A helix-borne phenylalanine, with methionines on one side and acidic residues on the other, marks this site on an FeS cluster biogenesis domain-containing protein from Bdellovibrionota. Every structure and outcome here is computed, and none is measured.

Target sequence: MSDSVIDRDRINTPQIQLEDEARNQLIMMWKFDPTLEDKVFRFSIDGKGCDGFDYACGFDVAHDEDFKVLVEGSENKFFAFDPFAARYMPFVQLDFKQDFQNNTEGFVVTNLAQTDFKGKFWRKDPTKELPLKGQQ

Starting antibody Fv: VH: QVQLVQSGAEVKKPGASVKVSCKASGYTSDEQMIHWVRQAPGQRPEWMGWIFLNLPGRKYSQKFQDRVNLTRDTSASTVFMELINLRFEDTAIYYCIREEDENPWGQGTLVTVSS VL: EIVLTQSPLSLPVTLGQPASISCRSSQDLQTLNGNNLLNWFQQRPGQSPRRLIYKGSNRDSGVPDRFSGSGSGTDFTLRISRVEAEDIGVYYCMQLKELPLTFGQGTRLEIK

A model of the two together, with the target as the first chain:
Amino acid sequence: MSDSVIDRDRINTPQIQLEDEARNQLIMMWKFDPTLEDKVFRFSIDGKGCDGFDYACGFDVAHDEDFKVLVEGSENKFFAFDPFAARYMPFVQLDFKQDFQNNTEGFVVTNLAQTDFKGKFWRKDPTKELPLKGQQ
Amino acid sequence: QVQLVQSGAEVKKPGASVKVSCKASGYTSDEQMIHWVRQAPGQRPEWMGWIFLNLPGRKYSQKFQDRVNLTRDTSASTVFMELINLRFEDTAIYYCIREEDENPWGQGTLVTVSS
Amino acid sequence: EIVLTQSPLSLPVTLGQPASISCRSSQDLQTLNGNNLLNWFQQRPGQSPRRLIYKGSNRDSGVPDRFSGSGSGTDFTLRISRVEAEDIGVYYCMQLKELPLTFGQGTRLEIK
């Protein structure tokens, strides 16, 4: 990206398919962990892998440019996306999964729009561009 | 009243592992976040991580994440802290803690690492 | 990680006199809702720590009213209005603003 500014007005607020296990985990973490009182739950893009973008999620500080979505079952807790993430993660699924064989557990994010940003030629499609201020 | 009761003191050699248990009793809630801290002789307490007793979820201090494993047995109302590859500097009293409206600390488990 | 600096580290006090312990944080511990995420603990000789004060100024149930907490942001004080013999021990502040949770160095209170 050059010095151009993302045109937030041309980006829709993302939608989240929140699975029950993830919702319960988020609500309980916010209830019992005071270090999260001011935190949002952020979805982000970590980079590119072989099959398109790599996604991440976690608790983070809020930023003024964030797109926010109220977490179902909370009074005042939010998911957050920066404008870049909001453009390329318009529909995500959040689950919380346990691996009993390896005794591990964690949040799992899936971009349900992943196929729109995968493959060799998707960046050439003008409808998939990052909208910038001063462009039509 | 909620009480946290820990397993007894342990003496270990360098390179071994230790597993400390923490049993919760006197319940007023099914959902408990249990923290683990340790306190080396003459030092301030040091946070190691937390685990839920009745819900999936745990978190590790970055300092300990490669050597500590937190587990639970929900039916026994017990959580466990395992520390592997013990070193002399791991000699400390290990505490489990509930940090909520009530703040019980376990009685502590002295782990001594000596050759 | 947030560093907490207590002063003094050793505090000899005459029985019946007041005592004050300072805790300074390297970062602001106040949340957007105005909560100060700092607790005070007492550790008597040979015992587990006991929480005295939570959220900077709230006294726990069963804690004598001679204990009080004050301050906000980065500077906090634990005050004992009249020190009693049972108050001997080490006092710690602890922050809950971010992980890892961190403690001050401790202040050893002694009667003398």
């Amino acid at each position: 990206m050059s010095d151009s500014v993302i045109d937030r007005d041309r980006i829709n607020t993302p939608q989240i398919q929140l699975e029950d296990e993830a919702r319960n985990q988020l609500i309980m973490m916010w209830k019992f962990d005071p270090t999260l009182e001011d935190k949002v739950f952020r979805f982000s893009i970590d980079g590119k892998g072989c099959d398109g973008f790599d996604y991440a999620c976690g608790f983070d500080v809020a930023h003024d440019e964030d797109f926010k979505v109220l977490v179902e079952g909370s009074e005042n807790k939010f998911f957050a996306f920066d404008p870049f993430a909001a453009r390329y993660m318009p529909f995500v699924q959040l689950d919380f999964k346990q691996d009993f064989q390896n005794n591990t557990e964690g949040f799992v994010v899936t971009n349900l729009a992943q196929t729109d940003f995968k493959g060799k030629f998707w960046r050439k499609d003008p409808t998939k561009e990052l909208p910038l201020k001063g462009q039509q | 009243q909620v009480q946290l009761v820990q397993s007894g003191a342990e003496v270990k050699k360098p390179g071994a592992s230790v597993k400390v248990s923490c049993k919760a009793s006197g319940y007023t809630s099914d959902e408990q976040m249990i923290h683990w801290v340790r306190q080396a002789p003459g030092q301030r307490p040091e946070w190691m991580g937390w685990i839920f007793l009745n819900l999936p979820g745990r978190k590790y201090s970055q300092k300990f994440q490669d050597r500590v494993n937190l587990t639970r047995d929900t039916s026994a109302s017990t959580v466990f802290m395992e520390l592997i590859n013990l070193r002399f500097e791991d000699t400390a009293i290990y505490y489990c803690i509930r940090e909520e409206d009530e703040n019980p600390w376990g009685q502590g488990t002295l782990v001594t690492v000596s050759s | 990680e947030i560093v907490l600096t207590q002063s003094p580290l050793s505090l000899p006090v005459t029985l019946g006199q007041p005592a004050s312990i300072s805790c300074r944080s390297s970062q602001d511990l106040q949340t957007l809702n105005g909560n100060n995420l700092l607790n005070w603990f007492q550790q008597r000789p040979g015992q587990s720590p006991r929480r005295l004060i939570y959220k900077g100024s709230n006294r726990d149930s069963g804690v004598p009213d001679r204990f009080s907490g004050s301050g906000s942001g980065t500077d906090f004080t634990l005050r004992i209005s009249r020190v009693e013999a049972e108050d001997i021990g080490v006092y710690y502040c602890m922050q809950l603003k971010e992980l890892p949770l961190t403690f001050g160095q401790g202040t050893r209170l002694e009667i003398k």

H: and L: mark the binder's heavy and light chains, numbered sequentially, and unprefixed residues are the target's. Initially, the heavy chain covers M28, M29 and F32 and pairs with E105, while the light chain meets P34, T35, E37 and D38. Each variant is made from and compared with the parent sequence, the best design so far.

The first variant combines H:E31D and H:G57R. H:E31 rests against M28, and H:G57 hydrogen-bonds through its backbone to E105. Predicted affinity decreases sharply, and no reliable complex emerges. Arginine may crowd CDR-H2, or the shorter aspartate may fall short of M28.

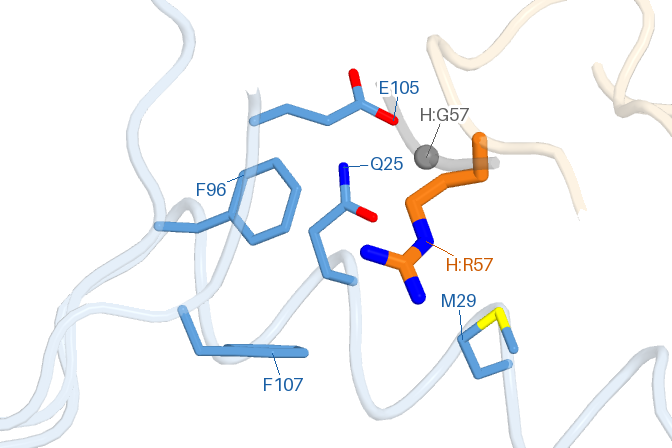
H:G57R near Q25, M29, F96 and E105, with the old residue gray, the new one orange and target residues blue. These views use one predicted model apiece and draw its polar contacts as dashes; only those that persist from model to model count as bonds in the text.

L:L32G and L:K97Y replace a leucine that holds D38 by packing and a backbone hydrogen bond, and a lysine that grazes T35 and D38. This variant underperforms in silico. Glycine keeps the hydrogen bond but loses the packing, a plausible cost, while tyrosine only brushes T35.

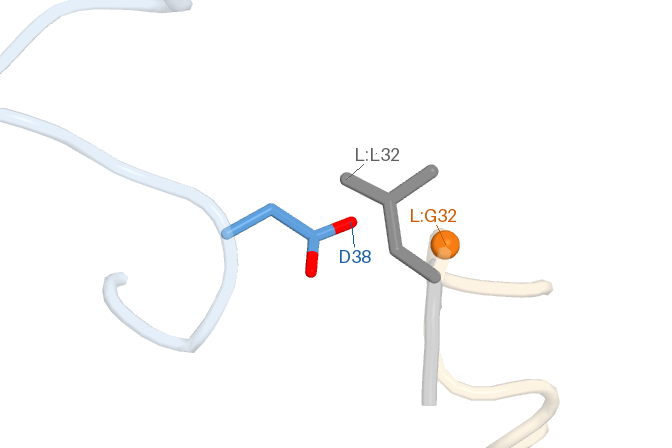
L:L32G beside D38.

Next come L:N35R and L:L96F. The asparagine hydrogen-bonds to E37, and the leucine lies on P34 and bonds backbone to backbone with T35. By the model, binding is far less likely, and the antibody's placement is uncertain. Arginine suits E37 in charge, so added bulk at either position may be the problem.

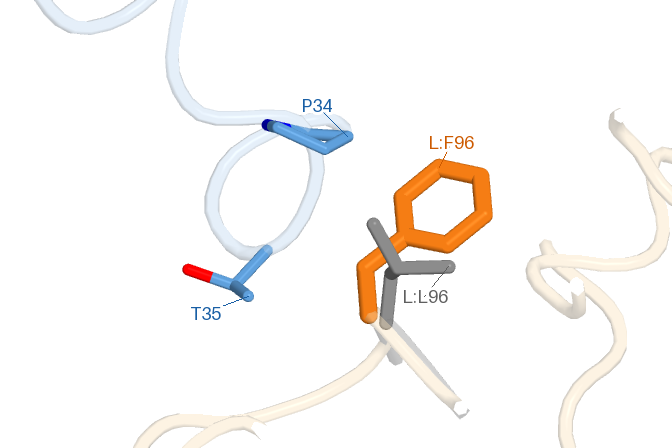
L:L96F with P34 and T35.

H:E31M and L:K97N change the glutamate against M28 and the lysine skirting T35 and D38. The pair underperforms badly in silico. Methionine touches M28 and F32, and asparagine grazes T35 and K39. However, H:F52 moves from F32 to Q25, H:P56 loses its bond to Q25, and H:G57 bonds to Q25 instead of E105. This rearrangement of CDR-H2 probably outweighs any local gain.

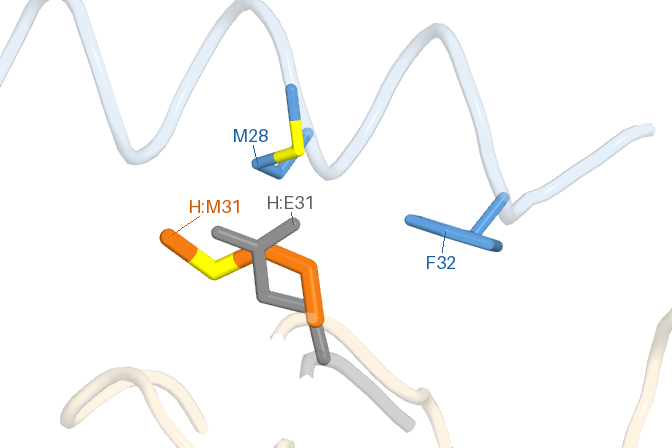
H:E31M next to M28 and F32.

H:M33R replaces a methionine lying against F32 and D33, and its partner L:N33K replaces an asparagine bonded to E37. Predicted affinity falls steeply, with no dependable structure to inspect. One possibility is that a charged arginine is costly to bury beside the F32 ring.

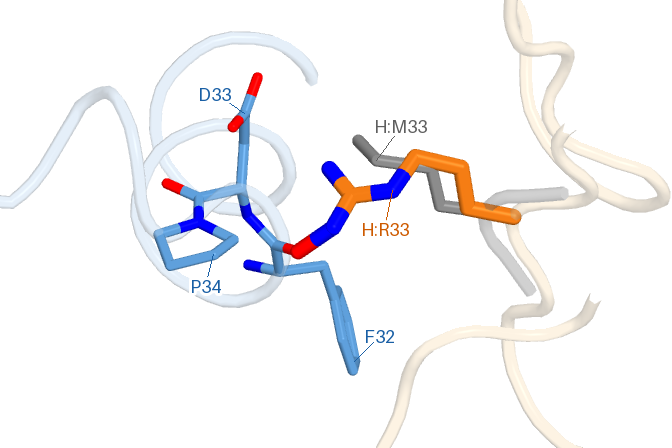
H:M33R among F32, D33 and P34.

L:L101G removes a CDR-L3 side chain that only skims T35. The variant is much less likely to bind, by the model, and cannot be placed with confidence. So faint a contact does not explain the loss; the leucine may instead support the loop or the pairing of the chains.

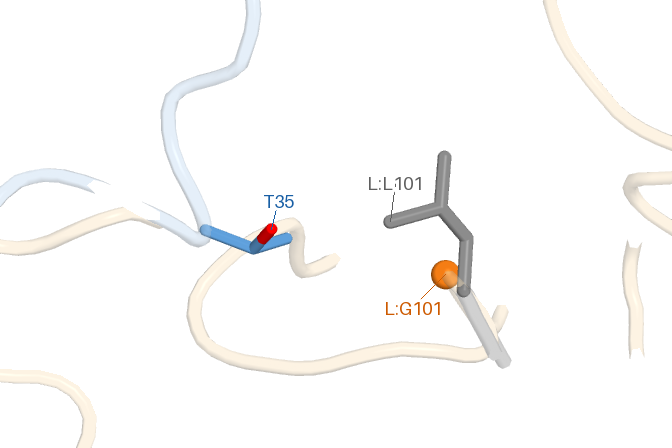
L:L101G near T35.

H:D30E lengthens a CDR-H1 residue that has no lasting contact with the target. Predicted affinity is essentially unchanged. Glutamate finds no partner either and preserves the charge, which probably explains the tie. The parent sequence stays.

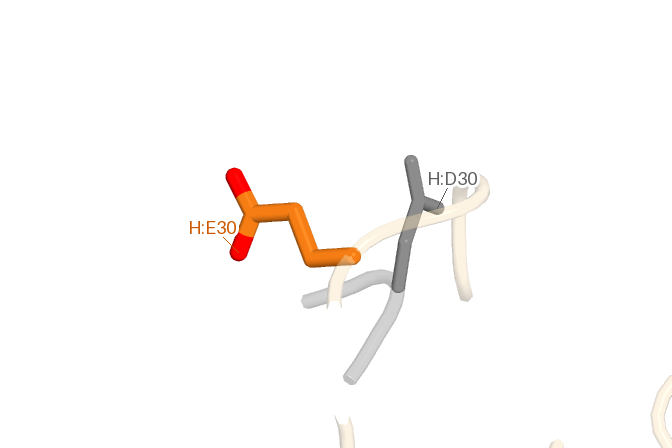
H:D30E, with no target residue close enough to draw.

L:T31H and L:K97D alter a threonine that hydrogen-bonds to E37 and nestles against E37 and D38, and the lysine bordering T35 and D38. In silico, the variant underperforms by a wide margin and yields no trustworthy pose. Histidine may fit poorly, or aspartate may repel the acidic patch.

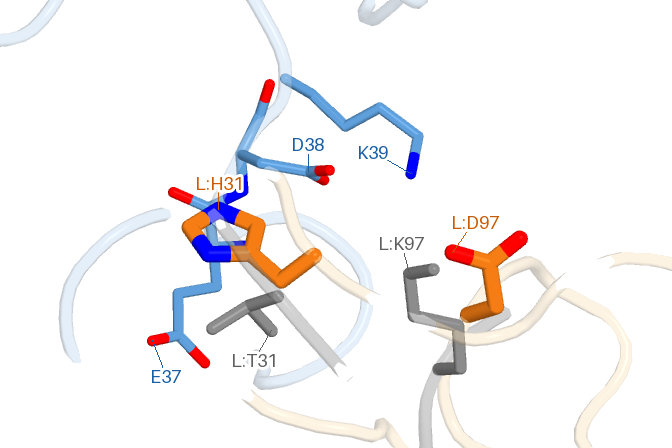
L:T31H and L:K97D with E37, D38 and K39.

H:R58K exchanges an arginine that holds E105 through a salt bridge and a backbone hydrogen bond. The model finds binding about as likely as before, and arginine is retained. Lysine merely lies against E105, though its positive charge may preserve enough attraction.

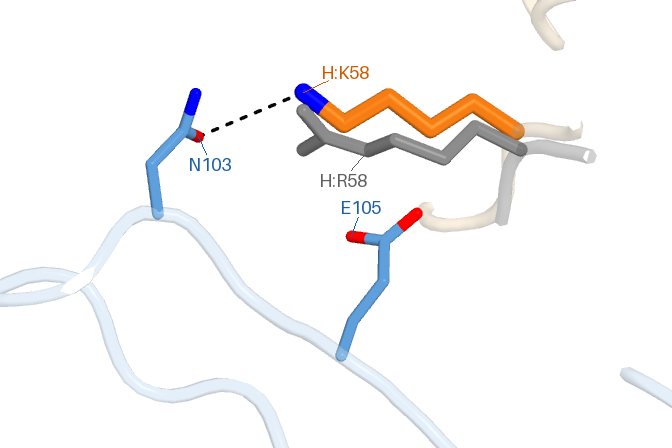
H:R58K beside N103 and E105.

H:E99Q changes a CDR-H3 glutamate with no stable target contact, while L:L32K changes the leucine on D38. Predicted affinity increases, and both enter the parent sequence. Glutamine still has no partner, and lysine keeps the packing and backbone bond to D38, so contacts do not explain the gain. Both substitutions make the binder more positive, which may suit this acidic surface.

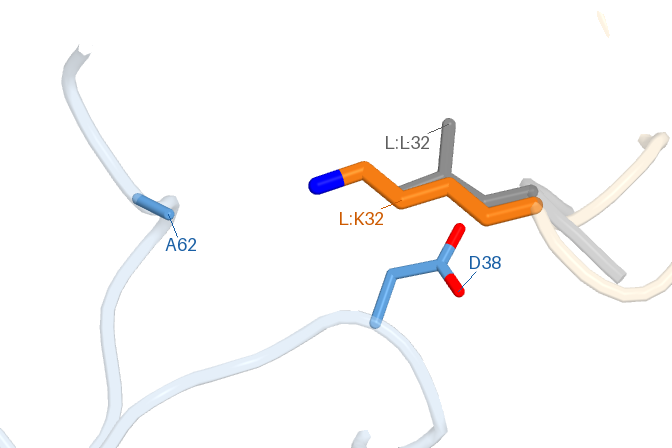
L:L32K with D38 and A62.

H:L55M replaces a CDR-H2 leucine resting on M28. It outperforms the parent sequence in silico and is carried forward. Methionine reaches N24 and Q25 as well as M28, and H:N69 gains a hydrogen bond to N103. The longer, unbranched side chain probably follows the helix surface more closely.

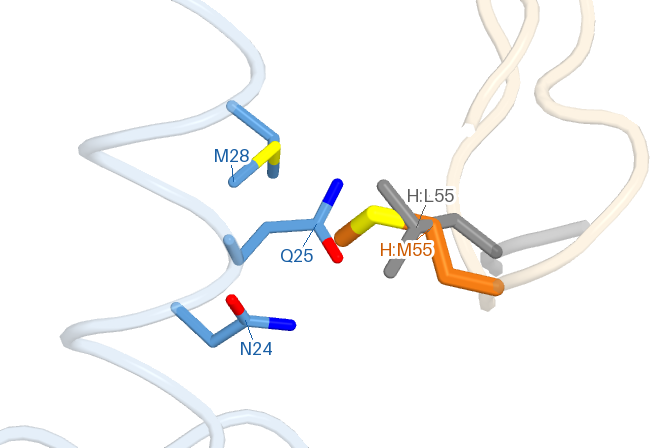
H:L55M alongside N24, Q25 and M28.

H:E100Q and L:L99S substitute a glutamate against F32 and a leucine against T35. Binding becomes more likely, by the model, and both are kept. Glutamine stays on F32, while serine hardly reaches T35. H:W50 gains a hydrogen bond to D33 and L:E98 a salt bridge to K39, although H:M55 leaves N24. A neutral amide may be easier to bury near F32 and D33, and serine may let CDR-L3 settle, but their contributions cannot be separated.

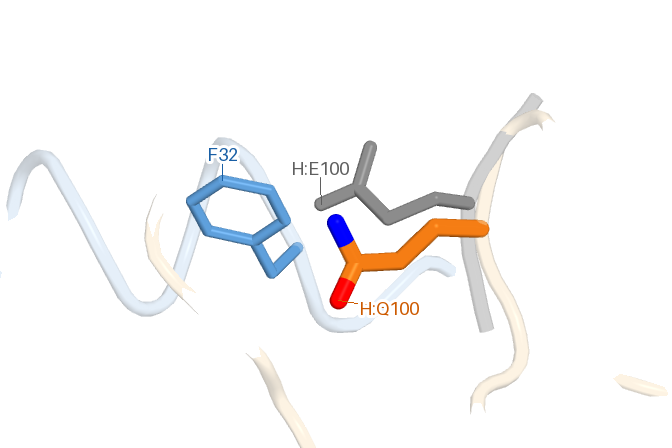
H:E100Q beside F32.

H:K59H is paired with L:L96Y. In the parent sequence, the lysine forms a salt bridge with D33, and the leucine meets P34 and the T35 backbone. Predicted affinity decreases. Histidine loses hold of the target, tyrosine keeps P34 but drops the backbone bond, and L:T31 and L:N35 stop hydrogen-bonding to E37. The lost charge pair and a displaced light chain could each contribute.

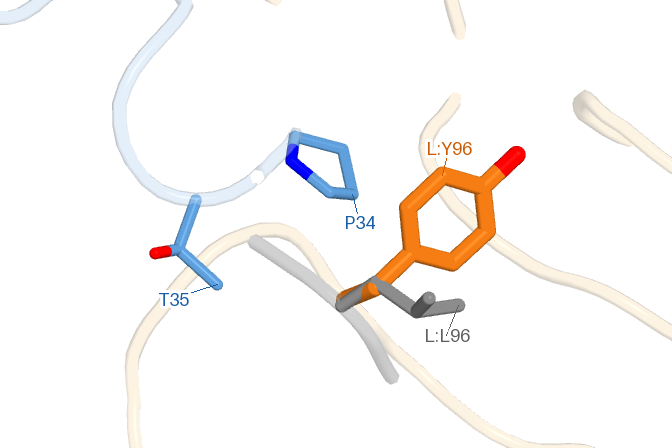
L:L96Y near P34 and T35.

H:S29D changes a serine with no persistent target contact, and L:N33K again changes the asparagine bonded to E37. The variant performs on a par with the parent sequence in silico and is not adopted. Aspartate remains unengaged, and lysine only brushes E37 and N76. This hydrogen bond appears dispensable, which casts suspicion on H:M33R in the earlier pairing, although the background differs.

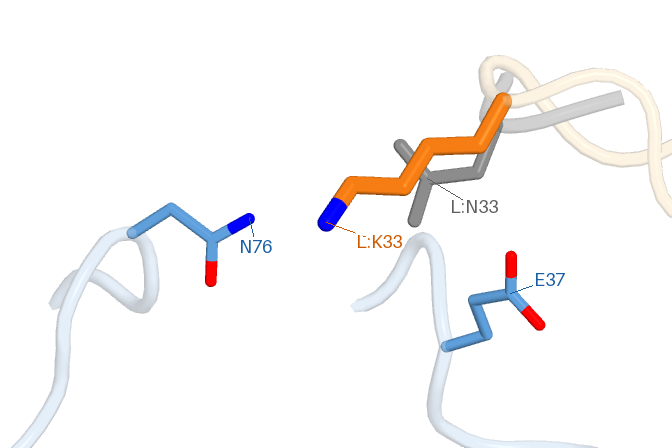
L:N33K with E37 and N76.

H:R58Y and L:L37F replace an arginine now bonded to both N103 and E105, and a leucine on P34. The model rates this variant less likely to bind. Tyrosine retains only packing against E105, while phenylalanine touches P34 and E37. Losing the arginine's charge and hydrogen bonds is a likely cause, though the phenylalanine is not tested alone.

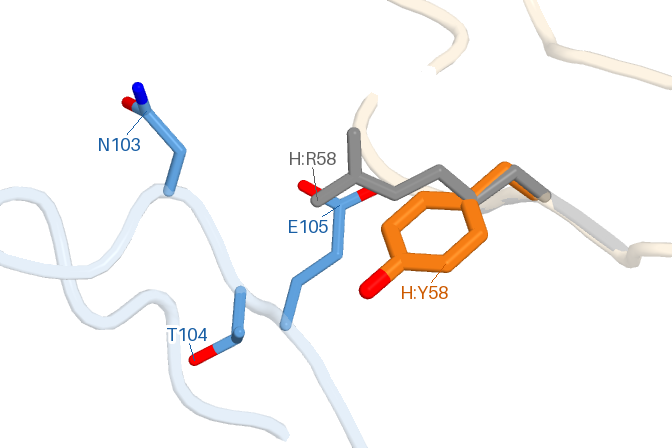
H:R58Y near N103, T104 and E105.

L:T31I swaps the threonine that hydrogen-bonds to E37 and lies against E37 and D38. A decrease in predicted affinity follows. Isoleucine keeps the packing but has no hydroxyl to offer E37. L:K55 gains a salt bridge to E37, yet L:K32 loses its backbone bond to D38, and the packing of H:E31 on M28 and H:R58 on E105 disappears. A small hydrogen-bond donor seems to help seat CDR-L1.

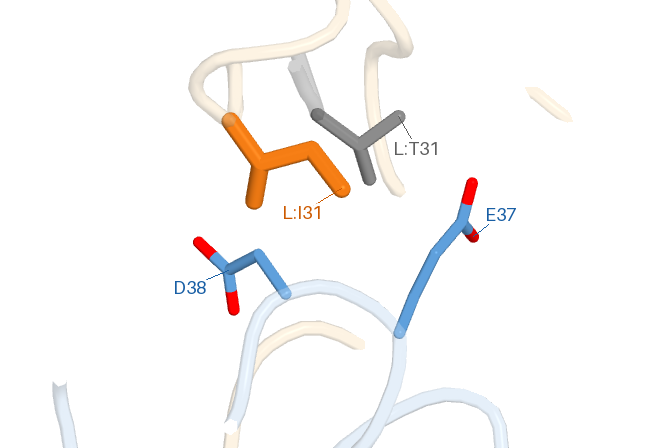
L:T31I beside E37 and D38.

L:K97Y, now alone, replaces the lysine at the fringe of T35, D38 and K39. Predicted affinity holds about level, and the parent sequence stands. Tyrosine makes the same glancing contacts, and the salt bridge from L:E98 to K39 is lost at little apparent cost. This suggests that L:L32G caused the earlier decline, albeit in a different background.

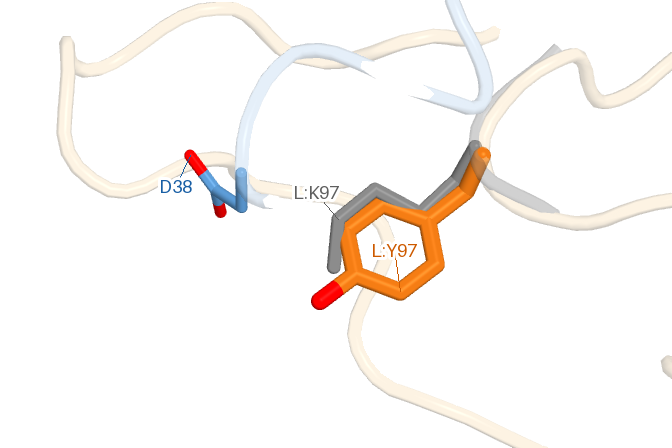
L:K97Y near D38.

The best design carries H:L55M, H:E99Q, H:E100Q, L:L32K and L:L99S. It far outperforms the starting antibody in silico, with a confidently predicted interface.

Final sequence: VH: QVQLVQSGAEVKKPGASVKVSCKASGYTSDEQMIHWVRQAPGQRPEWMGWIFLNMPGRKYSQKFQDRVNLTRDTSASTVFMELINLRFEDTAIYYCIRQQDENPWGQGTLVTVSS VL: EIVLTQSPLSLPVTLGQPASISCRSSQDLQTKNGNNLLNWFQQRPGQSPRRLIYKGSNRDSGVPDRFSGSGSGTDFTLRISRVEAEDIGVYYCMQLKESPLTFGQGTRLEIK

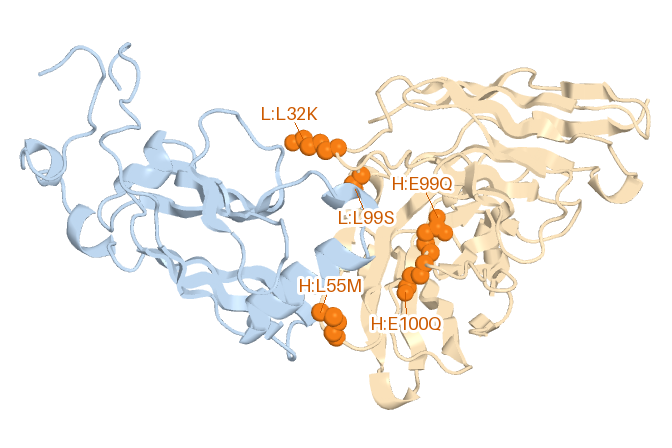
The final complex, with the target pale blue, the binder pale orange and side chains that differ from the start as orange spheres.

The predictions favor a largely nonpolar cover for M28, M29 and F32, supplied by H:M33, H:W50, H:F52 and a flexible methionine at H:55. Around it, they favor positive or hydrogen-bonding partners for the target's acids: arginine or lysine at H:58 and arginine at H:72 for E105, H:K59 for D33, and threonine at L:31 for E37. Neutral amides at H:99 and H:100, lysine at L:32 and serine at L:99 also appear favorable, though each is supported only as part of a pair. H:30 accepts either acid, and L:97 accepts tyrosine.

The predictions argue against removing the L:T31 hydroxyl or reducing L:L101, and probably L:32, to glycine. On the weaker evidence of paired substitutions, they also favor keeping H:E31, avoiding a charge at H:33, and adding no bulk at H:G57, L:N35 or L:L96, where the loops lie close against the target.